Client: The target is a YezG family immunity protein from Paenibacillus, possibly a single domain of it, and the binder is a nanobody.

Target sequence: MPRGKTEELYQLIGNKLIGIIPDEWREIYLYAEILPSSRIIYFYFESTTKKELIYSHSIPDIYGVDELIYDRLCEELQAYFVELNKESRGASDDNWTNLTMYLDSSGKFSIDYNYDEVVYNPSEQRTIWKYKVLGLLPKEEFLQEYLDEYLKQ

Starting nanobody: QVQLVETGGGLVQAGGSLRLSCAASGRTDSILAMAWFRQAPGTEREFVALITRYGFTIYADSVKGRFVISRDNDKNMAYLQMNSLKSEDTAIYYCGARSLKVLGDAEDPEGIAYWGQGTQVTVSS

Co-folded model of the target and the binder:
Amino acid sequence: MPRGKTEELYQLIGNKLIGIIPDEWREIYLYAEILPSSRIIYFYFESTTKKELIYSHSIPDIYGVDELIYDRLCEELQAYFVELNKESRGASDDNWTNLTMYLDSSGKFSIDYNYDEVVYNPSEQRTIWKYKVLGLLPKEEFLQEYLDEYLKQ
Amino acid sequence: QVQLVETGGGLVQAGGSLRLSCAASGRTDSILAMAWFRQAPGTEREFVALITRYGFTIYADSVKGRFVISRDNDKNMAYLQMNSLKSEDTAIYYCGARSLKVLGDAEDPEGIAYWGQGTQVTVSS
């Protein structure tokens, strides 16, 4: 039964998400990618007031909230995932490269860790992730091309 | 337009227990979360605990394992069960409510849209 840093980090991540989302929600779908030279964190949440999935980085525009405060909260969230990645490193230095986290409104969560090399650029990765995790098809033609190429494999 | 009223404060000996209640009225459908903060003389308001409508809880490190926050959505009530009380828990305890369209960490009092009047808790040794 783990009880150290990892459990503390899960709690800190959940607490941070409560502060970042200025709305009532039922489910959060979060992508985190931690590589030696890059870090990408974003999420979608099911808004109960707007009755739609909302992209995390649209929060300042949709809700009219202070972008500087939003950016600071996001940086703090990212730091927790960087620390989680450090705590997860195995004996042979292998580690997850990305993860998907599911968190519901009651605090129940699960995490799917992925150890595969990240081979797609960020826009391509997000397009594929949205399809696989959210069941969403892209609207723009260049994004549809990313998905079509992925699906041929 | 939300009103919050705290009850349950008082004098208690160290090691004792006390239960605070907060009743919310008015436009309670706009409340995302209910929280407790406290303030001792000469200090800023300090976060104690928060609970969301769906039961997600956040506690300050100083009270973890001793305090339990809960709520009754049907009655628009939040409760703070305070156990193993210490003299450093002496403060005015404020109920607060976070509303829609507000950013901020749970610990940040500026994220609280509505405050109660406060109730005094005094822990004697």
């Amino acid at each position: 039964m783990p009880r150290g840093k990892t459990e503390e980090l899960y709690q800190l991540i959940g607490n941070k998400l409560i502060g970042i989302i200025p709305d009532e929600w039922r489910e959060i779908y979060l992508y985190a990618e931690i590589l030696p030279s890059s870090r990408i964190i974003y999420f979608y949440f099911e808004s109960t007031t707007k009755k739609e999935l909302i992209y995390s980085h649209s929060i300042p525009d949709i809700y009219g909230v202070d972008e500087l405060i939003y950016d600071r909260l996001c940086e703090e969230l990212q730091a927790y995932f960087v620390e989680l990645n450090k705590e997860s490193r195995g004996a042979s230095d292998d580690n997850w490269t990305n993860l998907t986290m599911y968190l519901d409104s009651s605090g129940k969560f699960s995490i799917d860790y992925n150890y595969d090399e990240v081979v797609y650029n960020p826009s391509e990765q997000r397009t594929i992730w949205k399809y696989k995790v959210l069941g969403l098809l892209p609207k723009e033609e260049f994004l549809q091309e990313y998905l079509d190429e992925y699906l041929k494999q | 337009q939300v009103q919050l009223v705290e009850t349950g404060g008082g004098l208690v000996q160290a090691g004792g227990s006390l239960r605070l209640s907060c009743a919310a009225s008015g436009r309670t459908d706009s409340i995302l979360a209910m929280a407790w903060f406290r303030q001792a003389p000469g200090t800023e308001r300090e976060f104690v605990a928060l609970i969301t409508r769906y039961g997600f809880t956040i506690y300050a490190d100083s009270v973890k394992g001793r305090f339990v926050i809960s709520r009754d959505n049907d009655k628009n009530m939040a409760y703070l069960q305070m156990n193993s009380l210490k003299s450093e828990d002496t403060a005015i305890y404020y109920c607060g409510a976070r509303s829609l369209k507000v950013l901020g960490d749970a610990e940040d009092p500026e994220g609280i849209a509505y405050w109660g009047q406060g109730t005094q808790v005094t822990v004697s040794s």

Where is the site?

Consultant: It spans a helix and loop from Q11 to W25, a stretch from V65 to E76, and a strand and turn from L103 to G107. Numbering is sequential along each chain, with no antibody scheme. Every structure and binding effect here is computed, not measured.

Client: What does F to I at position 56, in the binder's CDR2, do?

Consultant: Predicted affinity decreases. The ring lies against the target's G14, I18, L103 and G107, and the mutant has no reliable pose. Isoleucine is also hydrophobic, but shorter and branched near the backbone, so it probably fits less well.

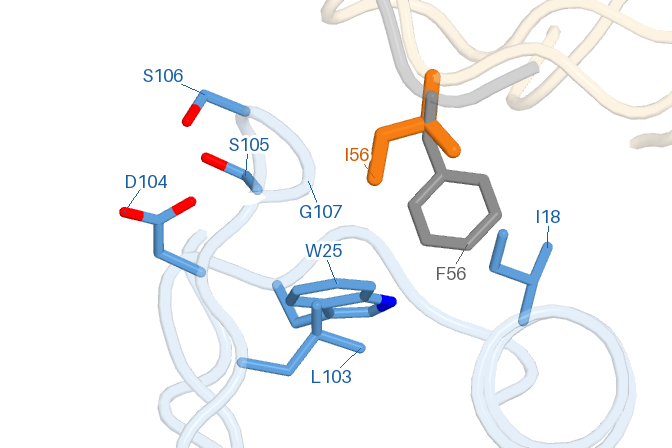
F to I at position 56 near target I18, W25 and L103, with the old side chain gray, the new one orange and target residues blue. These views use one predicted model apiece and draw its polar contacts as dashes; the text counts only contacts that most of the models share.

Client: What about Y to K at position 54 with D to L at position 105?

Consultant: Predicted binding is greatly reduced, and the docking becomes uncertain. In the template, the best design so far, binder Y54 touches target S105, and binder D105 forms a salt bridge with target K16, despite the like-charged E76 nearby. Losing either the ring or the charge could be responsible.

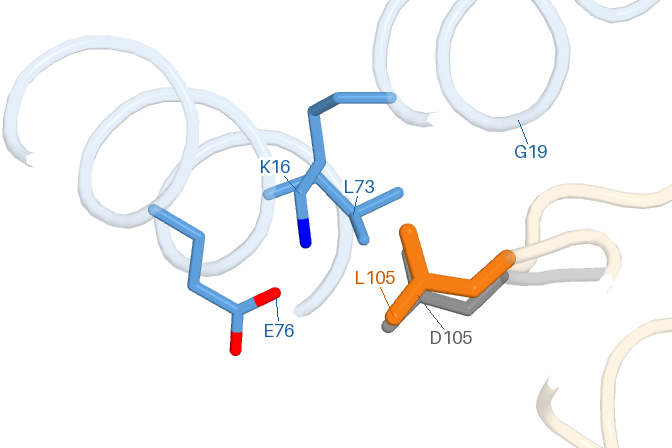
D to L at position 105, with target K16, L73 and E76.

Client: And L to W at position 100 with K to M at position 101, in CDR3?

Consultant: That mutant ranks far lower and cannot be placed with confidence. The template's L100 rests on target D23, while its K101 hydrogen-bonds to target P22, backbone to backbone. Tryptophan's bulk might disturb this arrangement, but the two mutations cannot be judged separately.

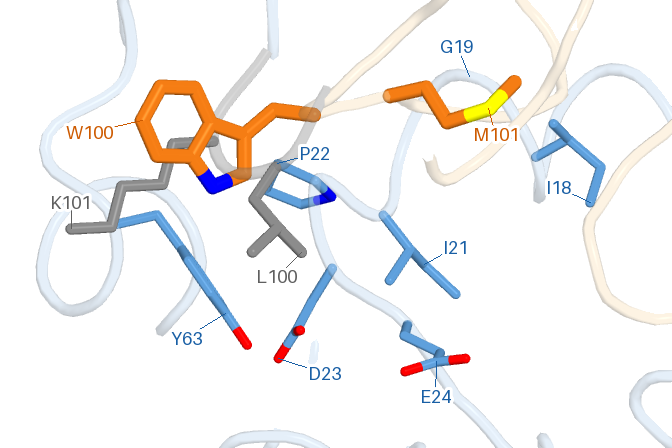
L to W at position 100 and K to M at position 101, laid onto the template's pose near target P22, D23 and E24.

Client: How does L to I at position 103 fare?

Consultant: Predicted affinity increases, making this the template. The leucine contacts target I20, P22, V65, I69 and Y70. Isoleucine keeps the last three and reaches L73, while binder T52 loses target I18. Its branching presumably suits this hydrophobic patch better.

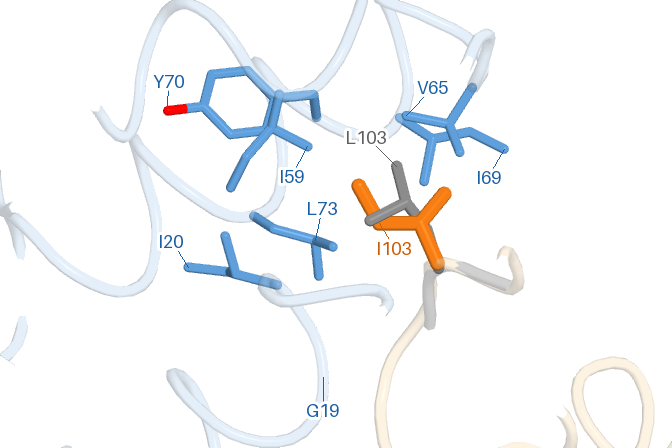
L to I at position 103, among target V65, I69, Y70 and L73.

Client: What happens with F to M at position 56?

Consultant: Predicted binding is improved, and methionine is carried forward. It gives up the ring's contacts with target G14 and L103, keeps I18 and G107, and adds W25, S105 and S106. Binder T52 also regains target I18. A long, flexible chain may follow this surface better than either a rigid ring or isoleucine.

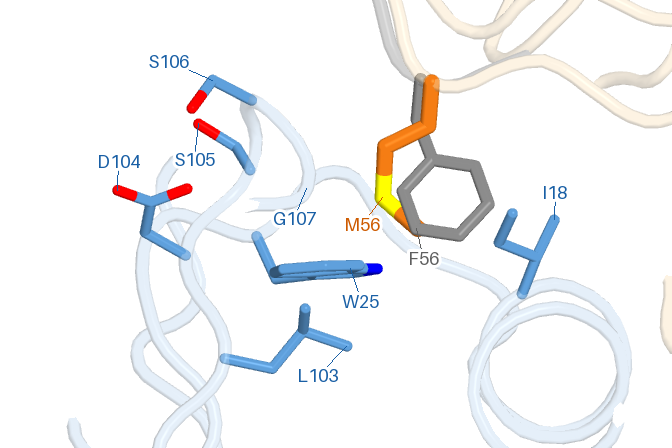
F to M at position 56, with target I18, W25, S105 and S106.

Client: And G to F at position 104?

Consultant: It is far inferior by the score, with no dependable binding mode. The glycine's backbone hydrogen-bonds to that of target G19. Such a close approach probably leaves no room for a ring, or needs a loop shape that glycine adopts most easily.

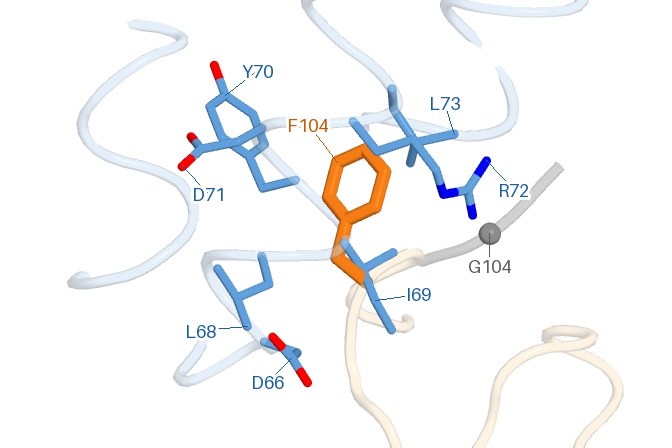
G to F at position 104, laid onto the template's pose near target I69, R72 and L73.

Client: What of I to Q at position 103?

Consultant: Predicted affinity decreases sharply, and the pose is unresolved. The isoleucine nestles among target P22, V65, I69, Y70 and L73. Glutamine's amide would likely shed water there without finding good hydrogen-bond partners.

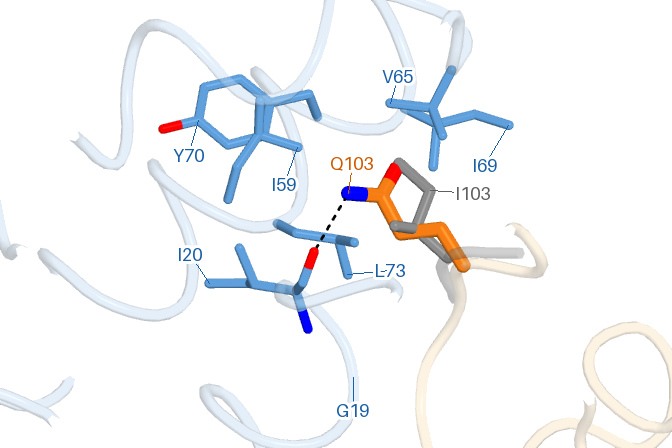
I to Q at position 103, with target V65, I69, Y70 and L73.

Client: How about S to R at position 30, in CDR1?

Consultant: Predicted binding is essentially unchanged, so the template stays. Neither side chain makes lasting contact with the target, and the added charge apparently finds no partner.

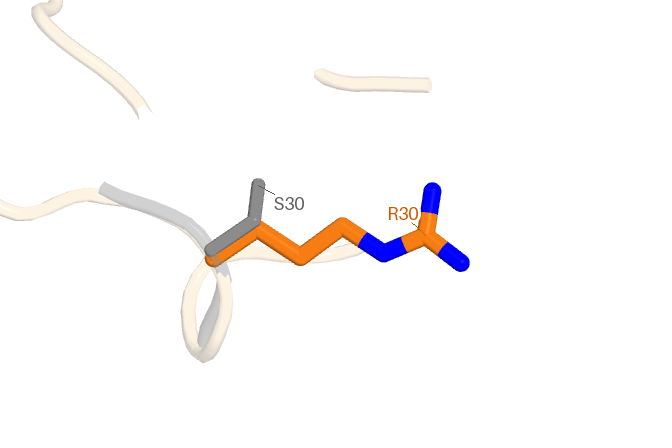
S to R at position 30, with no target residue near enough to draw.

Client: Take T to S at position 57 with G to Y at position 104.

Consultant: The pair ranks far lower, with no trustworthy pose. Binder T57 only grazes target Q11 and N15, whereas binder G104 holds the backbone bond to target G19. Given the phenylalanine result, tyrosine is the likelier cause, though the serine is not tested alone.

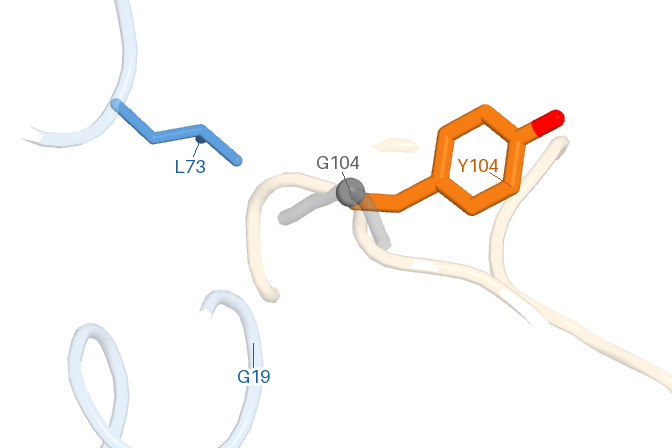
G to Y at position 104, beside target G19 and L73.

Client: And M to R at position 56 with I to K at position 103?

Consultant: Predicted binding is strongly reduced, and no clear complex emerges. The methionine lies against target I18 and W25, and the isoleucine against target V65, I69 and L73. Both mutations bring charge to greasy surfaces, so either could be costly.

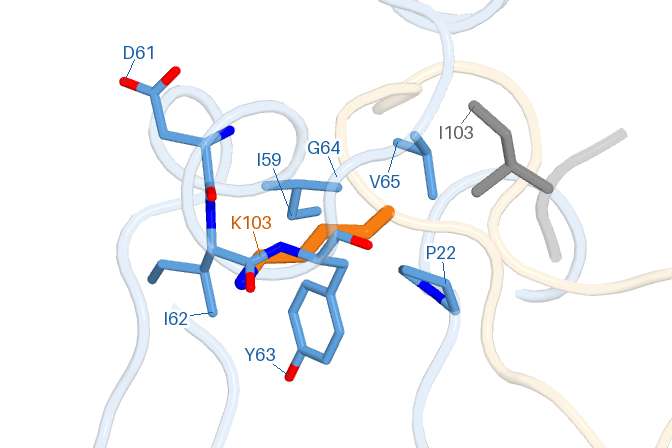
I to K at position 103, laid onto the template's pose near target P22, Y63 and V65.

Client: What does I to T at position 103 give?

Consultant: A large decrease in predicted affinity, with the binder's placement in doubt. Threonine branches like isoleucine, but is smaller and carries a hydroxyl. Branching alone seems insufficient for the patch around target I69 and L73, which appears to need nonpolar bulk too.

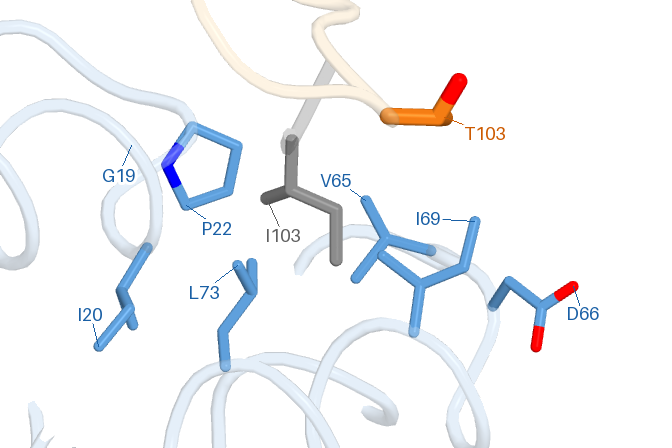
I to T at position 103, laid onto the template's pose near target V65, I69 and L73.

Client: What about R to K at position 53 with R to T at position 98?

Consultant: This mutant is much inferior by the score and lacks a credible pose. Binder R53 forms a salt bridge with target E24, and binder R98 brushes target I18 and G19. Lysine keeps the charge but changes its geometry, while threonine loses both charge and reach. Which matters more is unclear.

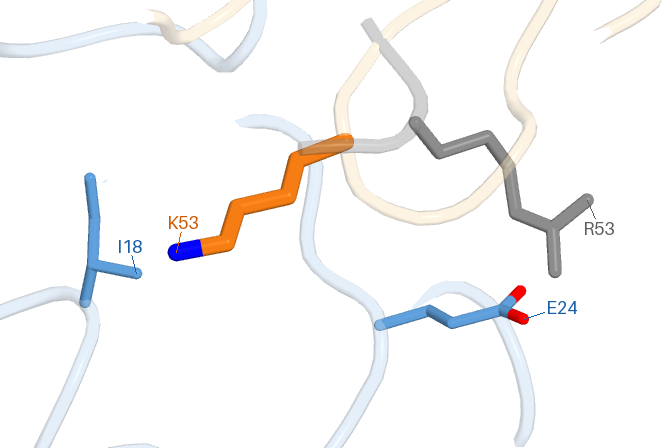
R to K at position 53, with target I18 and E24.

Client: And M to N at position 56 with I to M at position 58?

Consultant: Predicted affinity decreases steeply, leaving the docking unsettled. The template's M56 and I58 both touch target I18, and I58 also meets target N15. Short, polar asparagine may be a poor substitute for methionine, but the mutation at 58 could contribute.

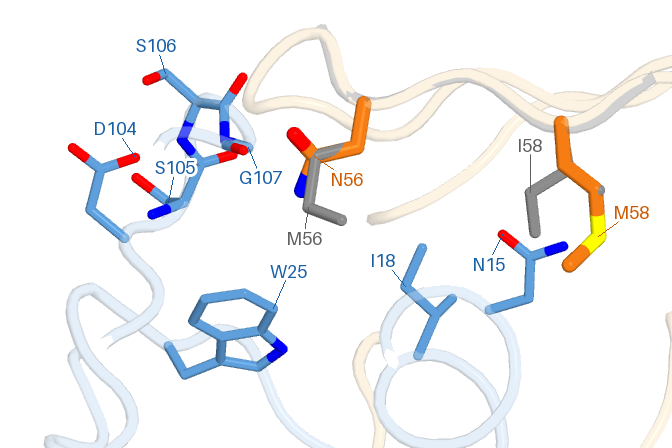
M to N at position 56 and I to M at position 58, laid onto the template's pose near target N15, I18 and W25.

Client: How do L to K at position 100 and G to F at position 111 do?

Consultant: Together they rank higher, and both enter the template. Contact at 100 shifts from target D23 to E24, an acidic neighborhood that may suit lysine, although no salt bridge appears. The ring at 111 reaches target I69, where glycine has no stable contact. Binder I103 picks up target I20, while binder Y54 loses its hydrogen bond and packing with target E24. Neither mutation can take the credit alone.

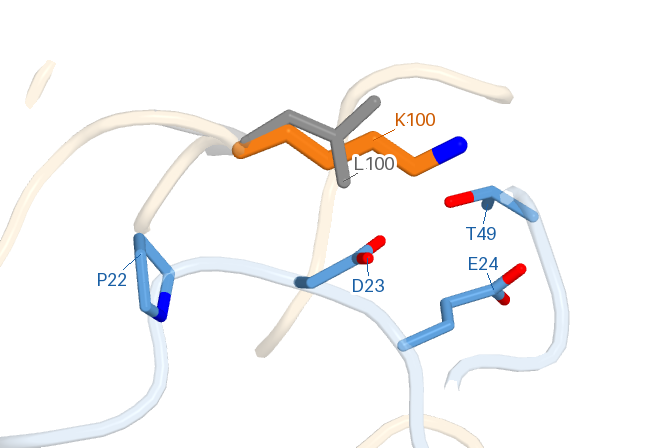
L to K at position 100, near target D23, E24 and T49.

Client: And K to G at position 101 with A to P at position 106?

Consultant: Predicted binding is improved, so both are kept. Glycine preserves the backbone bond to target P22, which needs no side chain. Proline settles against target G19, where alanine only skims target N15 and I18. Binder Y54 recovers target E24, and binder R98 gains a hydrogen bond to target I18's backbone, though binder K100 and F111 let go of target E24 and I69. The pair may reshape the loop favorably.

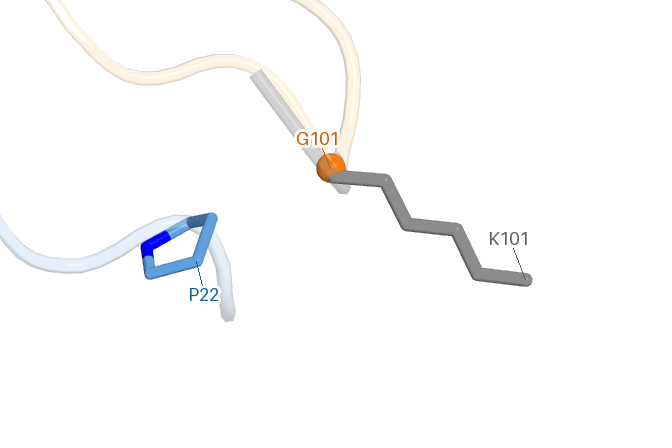
K to G at position 101, beside target P22.

Client: What about I to L at position 58 with D to S at position 108?

Consultant: Predicted affinity is about the same, and neither is kept. Leucine retains target N15 but loses I18, while position 108 has no persistent contact either way. Both positions seem to allow modest change.

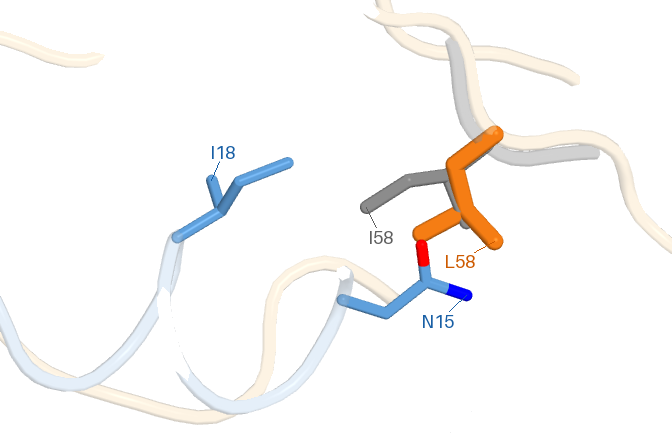
I to L at position 58, with target N15 and I18.

Client: And R to F at position 98 with I to F at position 103?

Consultant: The mutant ranks far lower, without a convincing pose. Binder R98 hydrogen-bonds to the backbone of target I18 and I21, which a phenyl ring cannot do. The other ring may be too large for isoleucine's place among target I20, V65 and L73. Either could explain it.

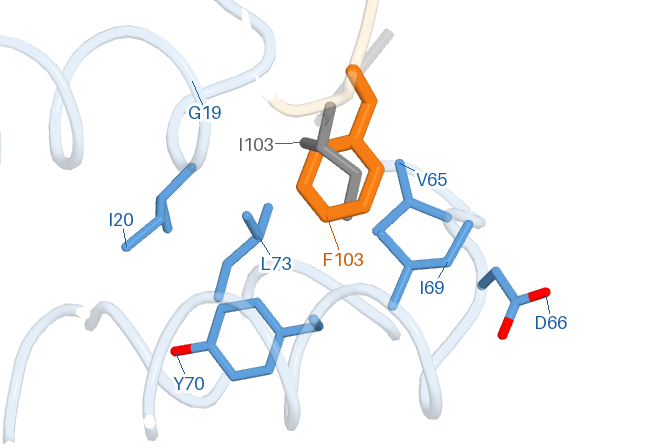
I to F at position 103, among target I20, V65, I69 and L73.

Client: What does K to F at position 100 do?

Consultant: Predicted binding is practically unchanged, so lysine stays. The ring lies on target D23, E24 and T49, which lysine hardly reaches. Binder R53 gains packing on target E24, and binder Y54 moves its hydrogen bond from E24 to target W25. However, binder M56 loses target S106, and binder R98 its bond to target I18. Gains and losses may cancel.

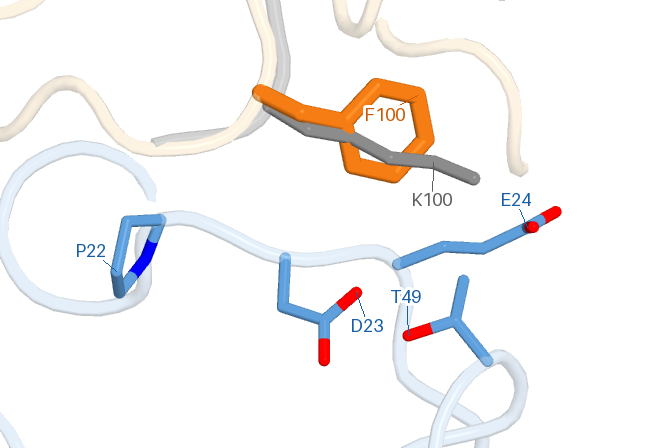
K to F at position 100, with target D23, E24 and T49.

Client: Which design is best overall?

Consultant: The one carrying M56, K100, G101, I103, P106 and F111. It ranks far higher than the start, and its predicted interface is confident.

Final nanobody: QVQLVETGGGLVQAGGSLRLSCAASGRTDSILAMAWFRQAPGTEREFVALITRYGMTIYADSVKGRFVISRDNDKNMAYLQMNSLKSEDTAIYYCGARSKGVIGDPEDPEFIAYWGQGTQVTVSS

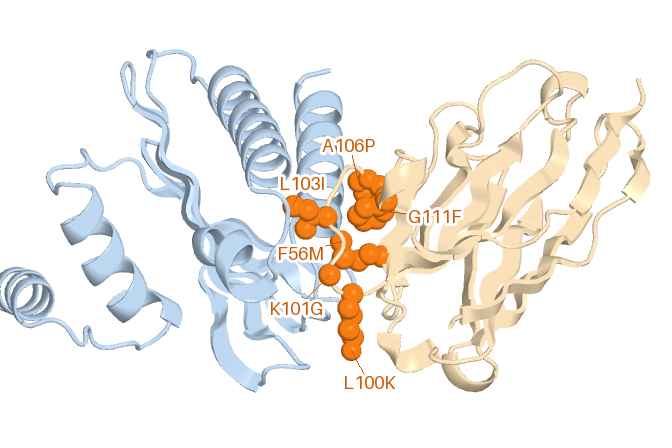
The whole final complex, with the target pale blue, the binder pale orange and side chains that differ from the start as orange spheres.

Client: So what does this target want from a binder?

Consultant: The predictions favor two hydrophobic anchors: isoleucine at binder position 103, in the patch around target V65, I69 and L73, and methionine at 56, against target I18 and W25. They also favor glycine at 104, whose backbone bonds to target G19.

Support comes from binder R98 and G101, bonding to the target's backbone, Y54, bonding to target E24, and D105, pairing with target K16 and R72. Binder P106 and F111 end up against target G19. These supporting residues are only changed in pairs, so their individual worth is uncertain. Position 30 accepts arginine, and 100 takes lysine or phenylalanine.

The predictions argue against polar side chains at 103, isoleucine at 56 and rings at 104. On weaker evidence from paired mutations, they also discourage charge at either anchor, asparagine at 56 and a ring at 103.